User: How does an antibody grip a site that mixes greasy side chains, polar groups and exposed backbone, where every hydrogen bond competes with water? My target is a Chryseobacterium LytR/AlgR family response regulator transcription factor, possibly just one domain.

Target: MNRKVFIQEIVYFESRGNDVKMVLASSESIISKSTITDVEALLSGKNFVRIHRSFIINAQFVTAFNSNEVLLGIHHIPVGRSYKNEFNAFVTRISKGSVN

Starting Fv: VH: QVQLQESGPGLVKPSETLSLTCTVSGGSVLSSNDFLGWIRQPPGKGLEWIGSIFSEGITLYNPSLKSRVTISVDTSKNQFSLKMNSMTAADTAVYYCARGKDLGGKPRFINLQAAFDYWGQGTLVTVSS VL: QSALTQPPSVSGAPGQRVAISCTGSSANIRRGYPVHWYQQLPRTAPKLLIYGNSNRLSGVPDRFSGSQSGTSASLVITGLQPEDEADYFCQSLDSLEFSWVFGTGTKVTVL

In silico complex, binder last:
């Protein structure tokens, strides 16, 4: 409960109903009582992207991607159909194009 | 084996546009899991990445050059190209084209961790009035 | 941020060991992104030696080795040979700008 977590340690968030799982760069996971929507609001402007109803990723950990998924090192995170616009905004920000 | 060769003018006037072409032989210009890039080296200095193009058509550019650089591919000629606008004396360098592979990635991914395993010989571009 | 930092030069006698450091930031090497190493012989194009921190390309002598430790990467040449005299560059990803960054370069001199 008293563990400090620096934002730059967080690789991604996964929704767990009324809880959110935080996966850290250390491979540890921390569960907190919050919703992914509330987490998304708190992370506004902080280089995190919601790419799925159940996932928010830290853009700093992206190692590869295509139109269907993002790799964060060993982690495979799917792109949700309803989140294609948010994902394409991320791709446009880092490049001159988008994946289809 | 795969070979890369740069071609284009060796001399460019200030404010004009550099146009370079890289011809790929011994293989396809755009194979799955491949990417192509341009790197430059000012005389006596280090390497500077300009940009890369992936088989999906996505391009990444050095942020400091992004506003004036375009990289494109012509698969019918097995070539890719660099255009760089608004050249200045600071842009005098040897320009290399290079090809890399996703050395452990999955097919049809844009892999941001890749390396360049094939390089052209380089072509000197001098910007002089 | 800026380029990866390397010592400008290192030197050794034939048969000796030299090491080249490559130091970055939390946006690249400390984030765990792999480091690649290139050799550039005088008046030639760079050539990939080592990719993914420690994997030698086919044909690269085993006296070349690479490693990565939390804050930096290292290229080590054991049994130094006259033909190893060249410039060496590291490369990695900078994830804040999604930019491929090269190191500042290290000249290896064989005495």

Advisor: It has to repay displaced water with matching shape and chemistry. All structures and outcomes here are computed, not measured. Antibody residues carry HC or LC, for heavy or light chain; the rest are the target's. Numbering is sequential along each chain.

User: HC Phe109 lies against Ala64, Phe65, Asn66, Glu69 and Leu71. Would I regret ordering F109H?

Advisor: Not really; predicted binding is about unchanged, so the start remains the incumbent, our best so far. Histidine keeps those neighbours and hydrogen-bonds to Asn66 and Glu69, while HC Lys106 gains a salt bridge to Glu69. Shedding water may cancel these gains.

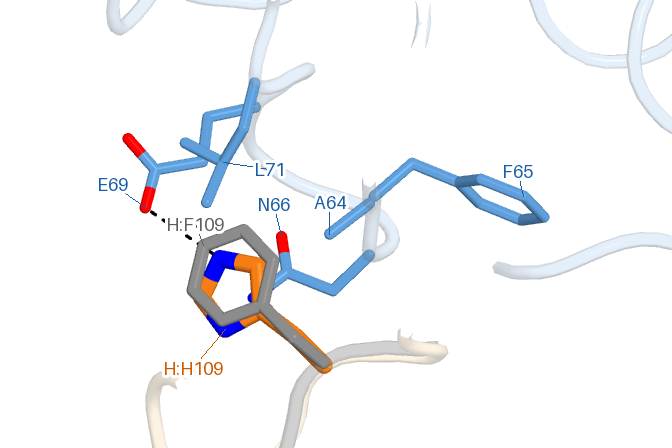
HC F109H beside Phe65, Asn66 and Glu69, with the old side chain gray, the new orange and target residues blue. Only one of the repeated predictions is pictured each time, with dashes for its possible hydrogen bonds; the text goes by what most predictions agree on, which may be fewer bonds.

User: LC Phe98 contacts Ala59, Phe90 and Ile94. How does F98L bind by comparison?

Advisor: Much like the incumbent, in the model. Leucine only grazes Ala59 and Val62, but HC contacts rearrange around Val91 to Ser98, perhaps compensating.

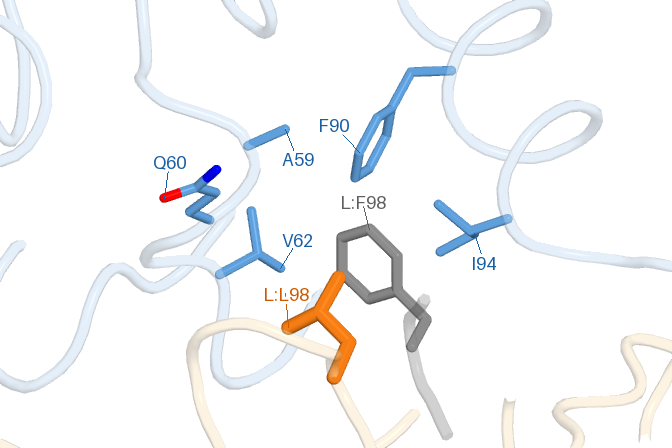
LC F98L with Ala59, Val62, Phe90 and Ile94.

User: LC Leu96 rests on Gln60. Does L96Y hurt or help?

Advisor: Neither, by prediction. Tyrosine also rests on Gln60, its ring finding no additional partner.

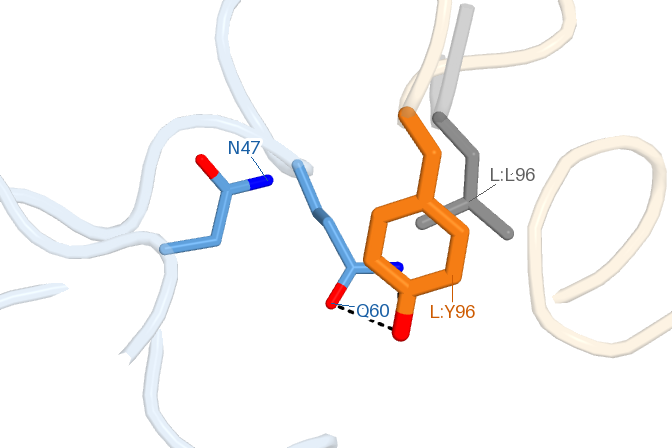
LC L96Y with Asn47 and Gln60.

User: Back to LC Phe98, against Ala59, Phe90 and Ile94. Is F98Y a mutation I'd regret?

Advisor: Not really; computed binding holds about level. The ring retains Phe90 and Ile94, and a hydrogen bond forms to Ala59's backbone, possibly just repaying the hydroxyl's lost water.

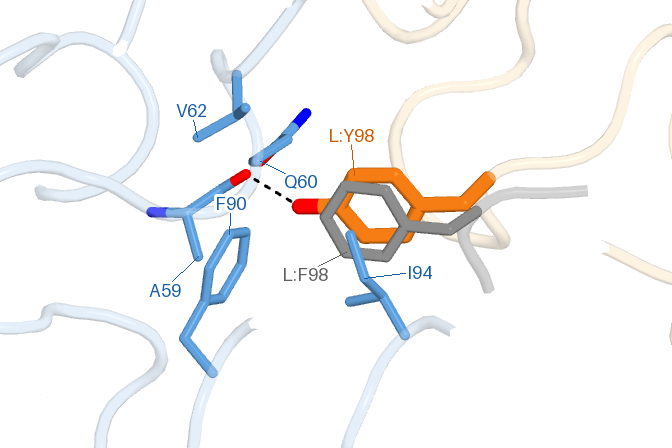
LC F98Y with Ala59, Phe90 and Ile94.

User: HC Leu112, in CDR-H3, touches Val62, Thr63 and Phe65 and pairs backbones with Thr63. Describe how L112P binds.

Advisor: Far more weakly than the incumbent, the predictions say, and no reliable bound arrangement emerges. Proline lacks an amide hydrogen and constrains the backbone, which probably disrupts the pairing.

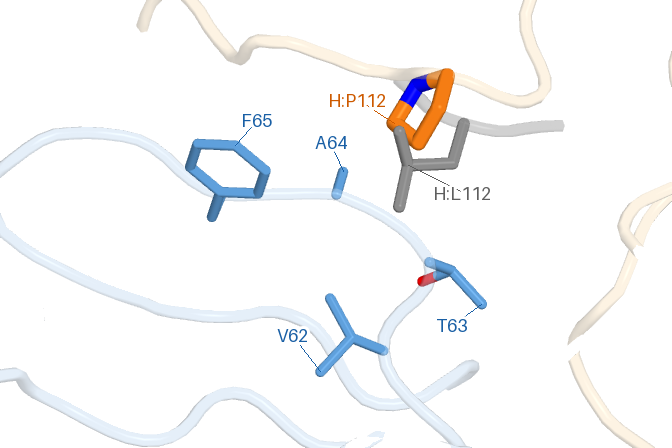
HC L112P with Val62, Thr63 and Phe65.

User: Say whether LC F98I, replacing the ring against Ala59, Phe90 and Ile94, hurts or helps.

Advisor: It hurts predicted binding. Isoleucine retains only Ile94, and HC Arg108's backbone loses its hydrogen bond to Asn66. Since leucine is tolerated, branching near the backbone is a likelier problem than the missing ring.

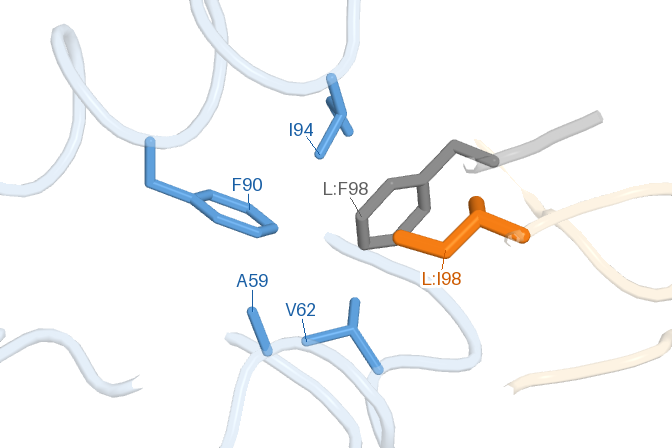
LC F98I with Ala59, Phe90 and Ile94.

User: HC Asn111 only brushes Thr63 and Ala64. Would I regret N111G?

Advisor: Probably; modelled binding gets worse. Glycine brushes the same residues and HC Ile58 gains Val91, so contacts don't explain it. Glycine may loosen the loop between two backbone-paired neighbours.

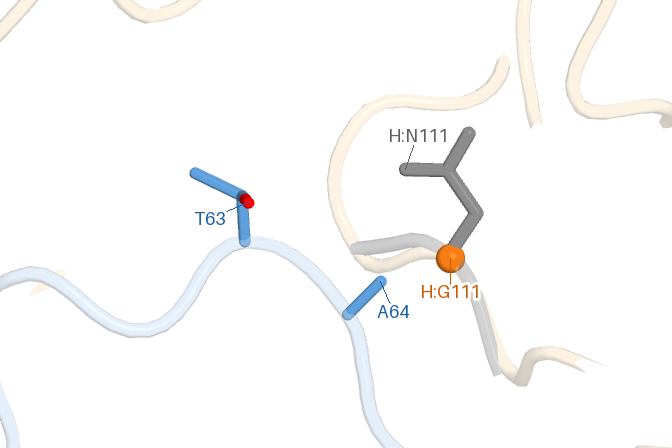
HC N111G with Thr63 and Ala64.

User: How does HC L112I compare, changing the leucine on Val62, Thr63 and Phe65 to its isomer?

Advisor: It is predicted to bind far more weakly, with no trustworthy pose to inspect. Moving the branch toward the backbone may spoil a close fit.

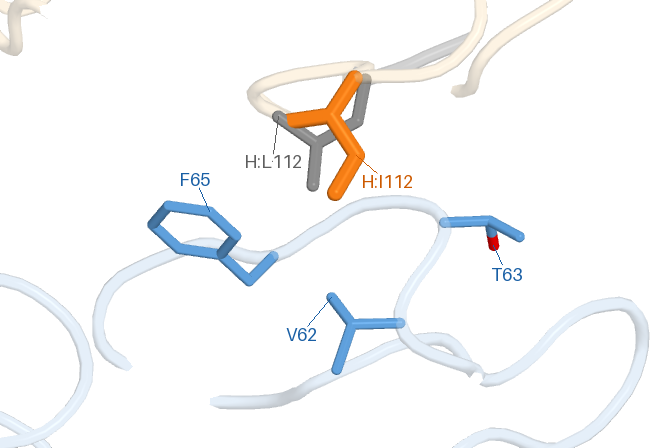
HC L112I with Val62, Thr63 and Phe65.

User: LC Tyr33, in CDR-L1, hydrogen-bonds to Gln60's backbone and leans on Thr63. Does Y33F hurt or help?

Advisor: It helps predicted binding, and this variant becomes the incumbent. Phenylalanine merely skims Gln60, Phe61 and Thr63. Perhaps accommodating the hydroxyl costs more than its hydrogen bond returns.

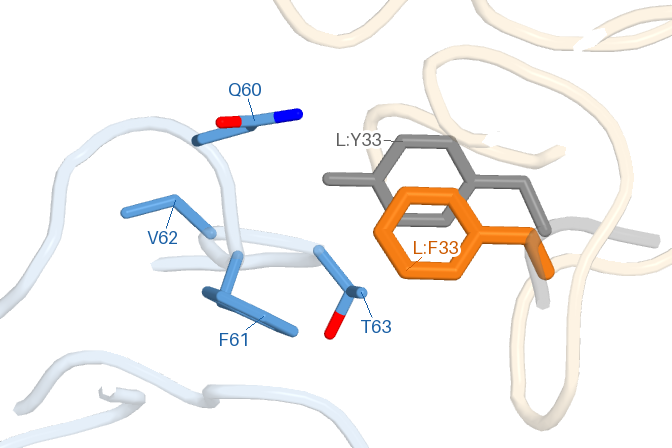
LC Y33F with Gln60, Phe61 and Thr63.

User: HC Ile110 sits against Phe65 and pairs with its backbone. Would I regret ordering I110Y?

Advisor: Probably; expected binding gets far worse. Tyrosine keeps both interactions and adds Asn66, so the contacts offer no explanation. Its bulk may strain the loop.

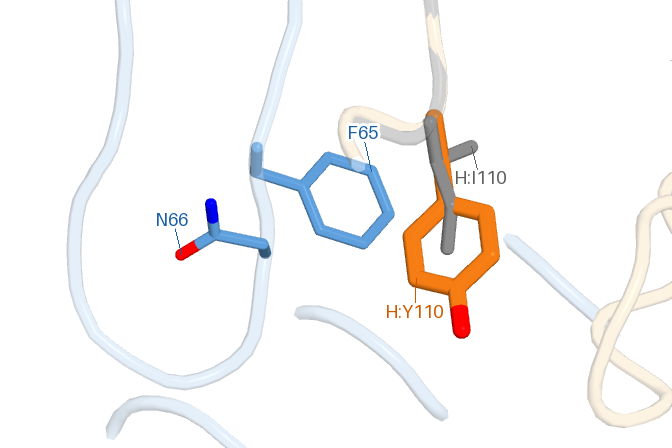
HC I110Y with Phe65 and Asn66.

User: LC Leu96 still touches Gln60. Describe how L96I binds.

Advisor: About as the incumbent does, by prediction. Isoleucine meets Gln60 too, suggesting this contact is undemanding about shape.

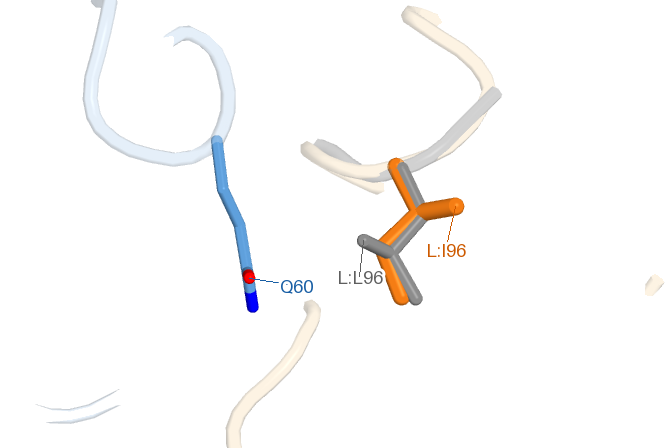
LC L96I with Gln60.

User: HC F109L replaces the ring spanning Ala64, Phe65, Asn66, Glu69 and Leu71. Does this step hurt or help?

Advisor: It hurts computed binding. Leucine loses Ala64 and Glu69, and HC Arg108's backbone bond to Asn66 disappears, although HC Lys106 gains a salt bridge to Glu69. Given histidine's result, a flat ring seems to cover this patch better.

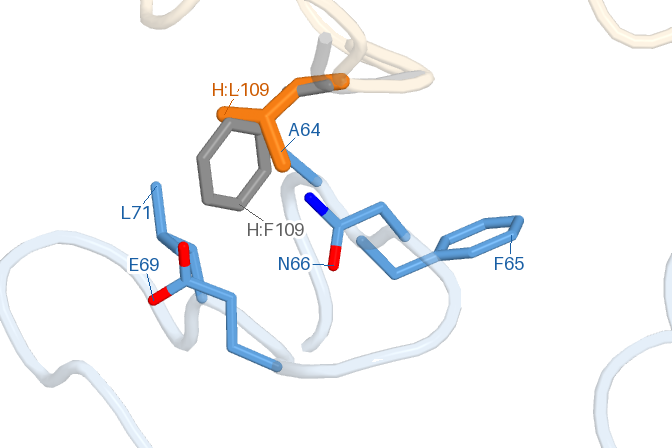
HC F109L with Ala64, Phe65, Asn66, Glu69 and Leu71.

User: In the incumbent, LC Arg30 hydrogen-bonds to Gln60's backbone and contacts Phe61. Is R30M an order I'd regret?

Advisor: Not really; predicted binding is essentially unchanged, and arginine stays. Methionine makes no lasting contact and HC Leu112 loses Phe65, but LC Asn28 gains a hydrogen bond to Gln60, which may compensate.

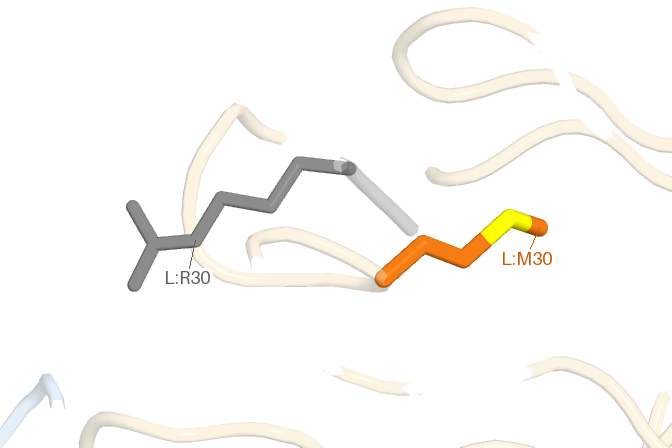
LC R30M, with the old binder laid onto the new pose and no target residue near enough to draw.

User: With LC Phe33 in place, HC Leu112 still meets Val62, Thr63 and Phe65. How does HC L112I compare here?

Advisor: Again, modelled binding is far weaker. Isoleucine keeps the contact and backbone pairing with Thr63 but loses Val62 and Phe65, suggesting that leucine's reach matters beyond the hydrogen bond.

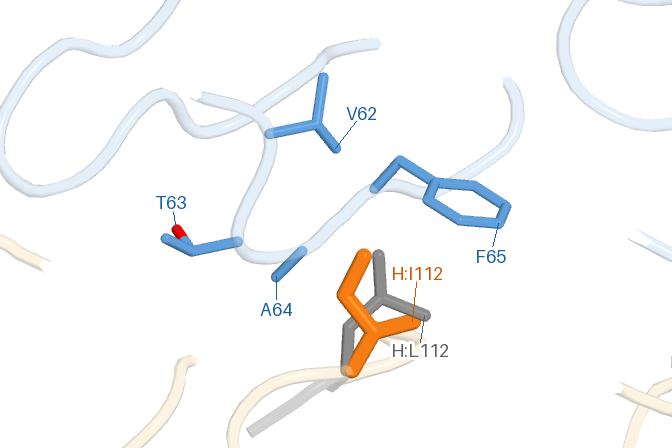
HC L112I with Val62, Thr63, Ala64 and Phe65.

User: LC Phe33 skims Gln60, Phe61 and Thr63. Say whether F33A hurts or helps.

Advisor: It helps, the predictions say, making this the new incumbent. Alanine has no persistent target contact, while LC Arg30 now settles against Gln60. Removing bulk may let neighbouring residues seat better, consistent with the earlier gain here.

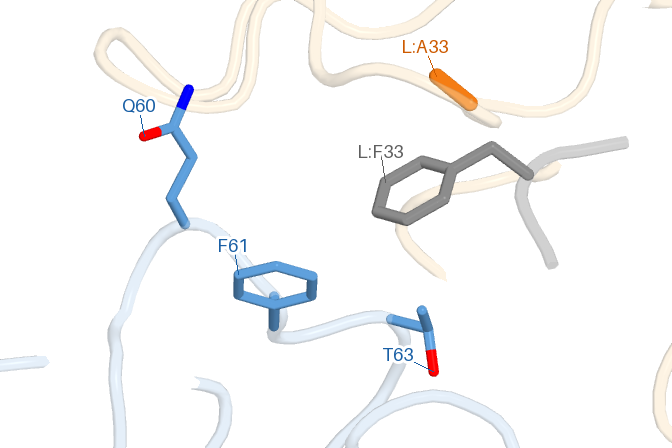
LC F33A with Gln60, Phe61 and Thr63.

User: HC Ile58, in CDR-H2, now just grazes Val91 and Ser95. Would I regret I58L?

Advisor: Probably; predicted binding worsens. Leucine contacts Phe65, Ser95 and Gly97, but LC Arg30 loses its packing against Gln60 and Phe61. The local gain may tilt the antibody away from its other foothold.

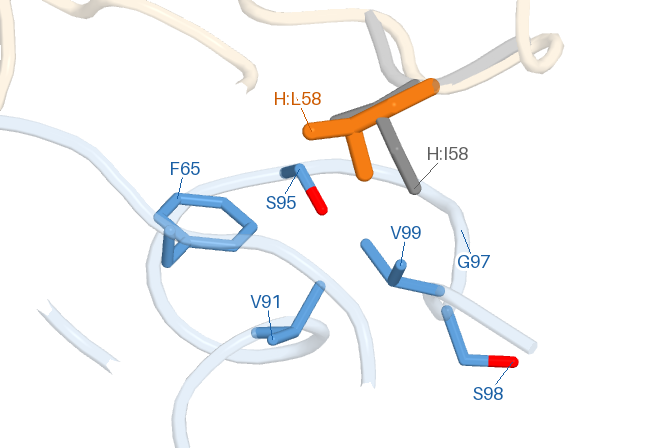
HC I58L with Phe65, Val91, Ser95 and Gly97.

User: HC Arg108 now only brushes Asn66. Describe how R108Y binds.

Advisor: More weakly than the incumbent, as modelled. Tyrosine lightly touches Phe65 and Asn66, while HC Lys66 loses its packing against Lys96, and LC Arg30 against Gln60. The cost may therefore be indirect.

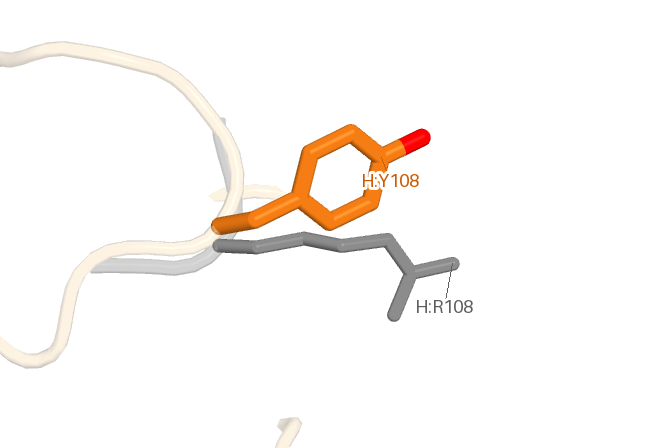
HC R108Y, with no target residue near enough to draw.

User: Which design comes out best overall?

Advisor: The one carrying only LC Y33A, reached through Y33F and then F33A. It is predicted to bind far better than the start, with a confidently modelled interface.

Final Fv: VH: QVQLQESGPGLVKPSETLSLTCTVSGGSVLSSNDFLGWIRQPPGKGLEWIGSIFSEGITLYNPSLKSRVTISVDTSKNQFSLKMNSMTAADTAVYYCARGKDLGGKPRFINLQAAFDYWGQGTLVTVSS VL: QSALTQPPSVSGAPGQRVAISCTGSSANIRRGAPVHWYQQLPRTAPKLLIYGNSNRLSGVPDRFSGSQSGTSASLVITGLQPEDEADYFCQSLDSLEFSWVFGTGTKVTVL

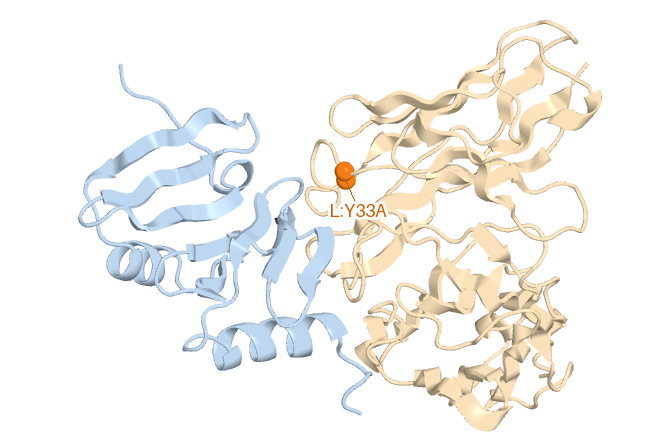
The whole final complex, target pale blue and binder pale orange, with LC Y33A as orange spheres.

User: What does this target want from a binder?

Advisor: The predictions favor a CDR-H3 that pairs backbones with the target's strand, HC Ile110 with Phe65 and HC Leu112 with Thr63. Shape appears decisive there: leucine at HC 112, isoleucine over tyrosine at HC 110, and a flat ring, phenylalanine or histidine, at HC 109.

Around that core, LC Phe98 covers Ala59, Phe90 and Ile94, with tyrosine or leucine tolerated. LC Arg30, LC Ser95 and LC Leu96 gather around Gln60, and the arginine and leucine both appear replaceable. HC Leu60, HC Tyr61 and HC Lys66 meet Ile94 to Lys96, though their preferences are untested. At LC 33, small alanine does best despite giving up contacts.

The predictions disfavor proline or isoleucine at HC 112 and tyrosine at HC 110 most strongly. They also disfavor glycine at HC 111, leucine at HC 58 or HC 109, tyrosine at HC 108 and isoleucine at LC 98. Preserving the fit of the whole interface seems to count for more than adding contacts at one residue.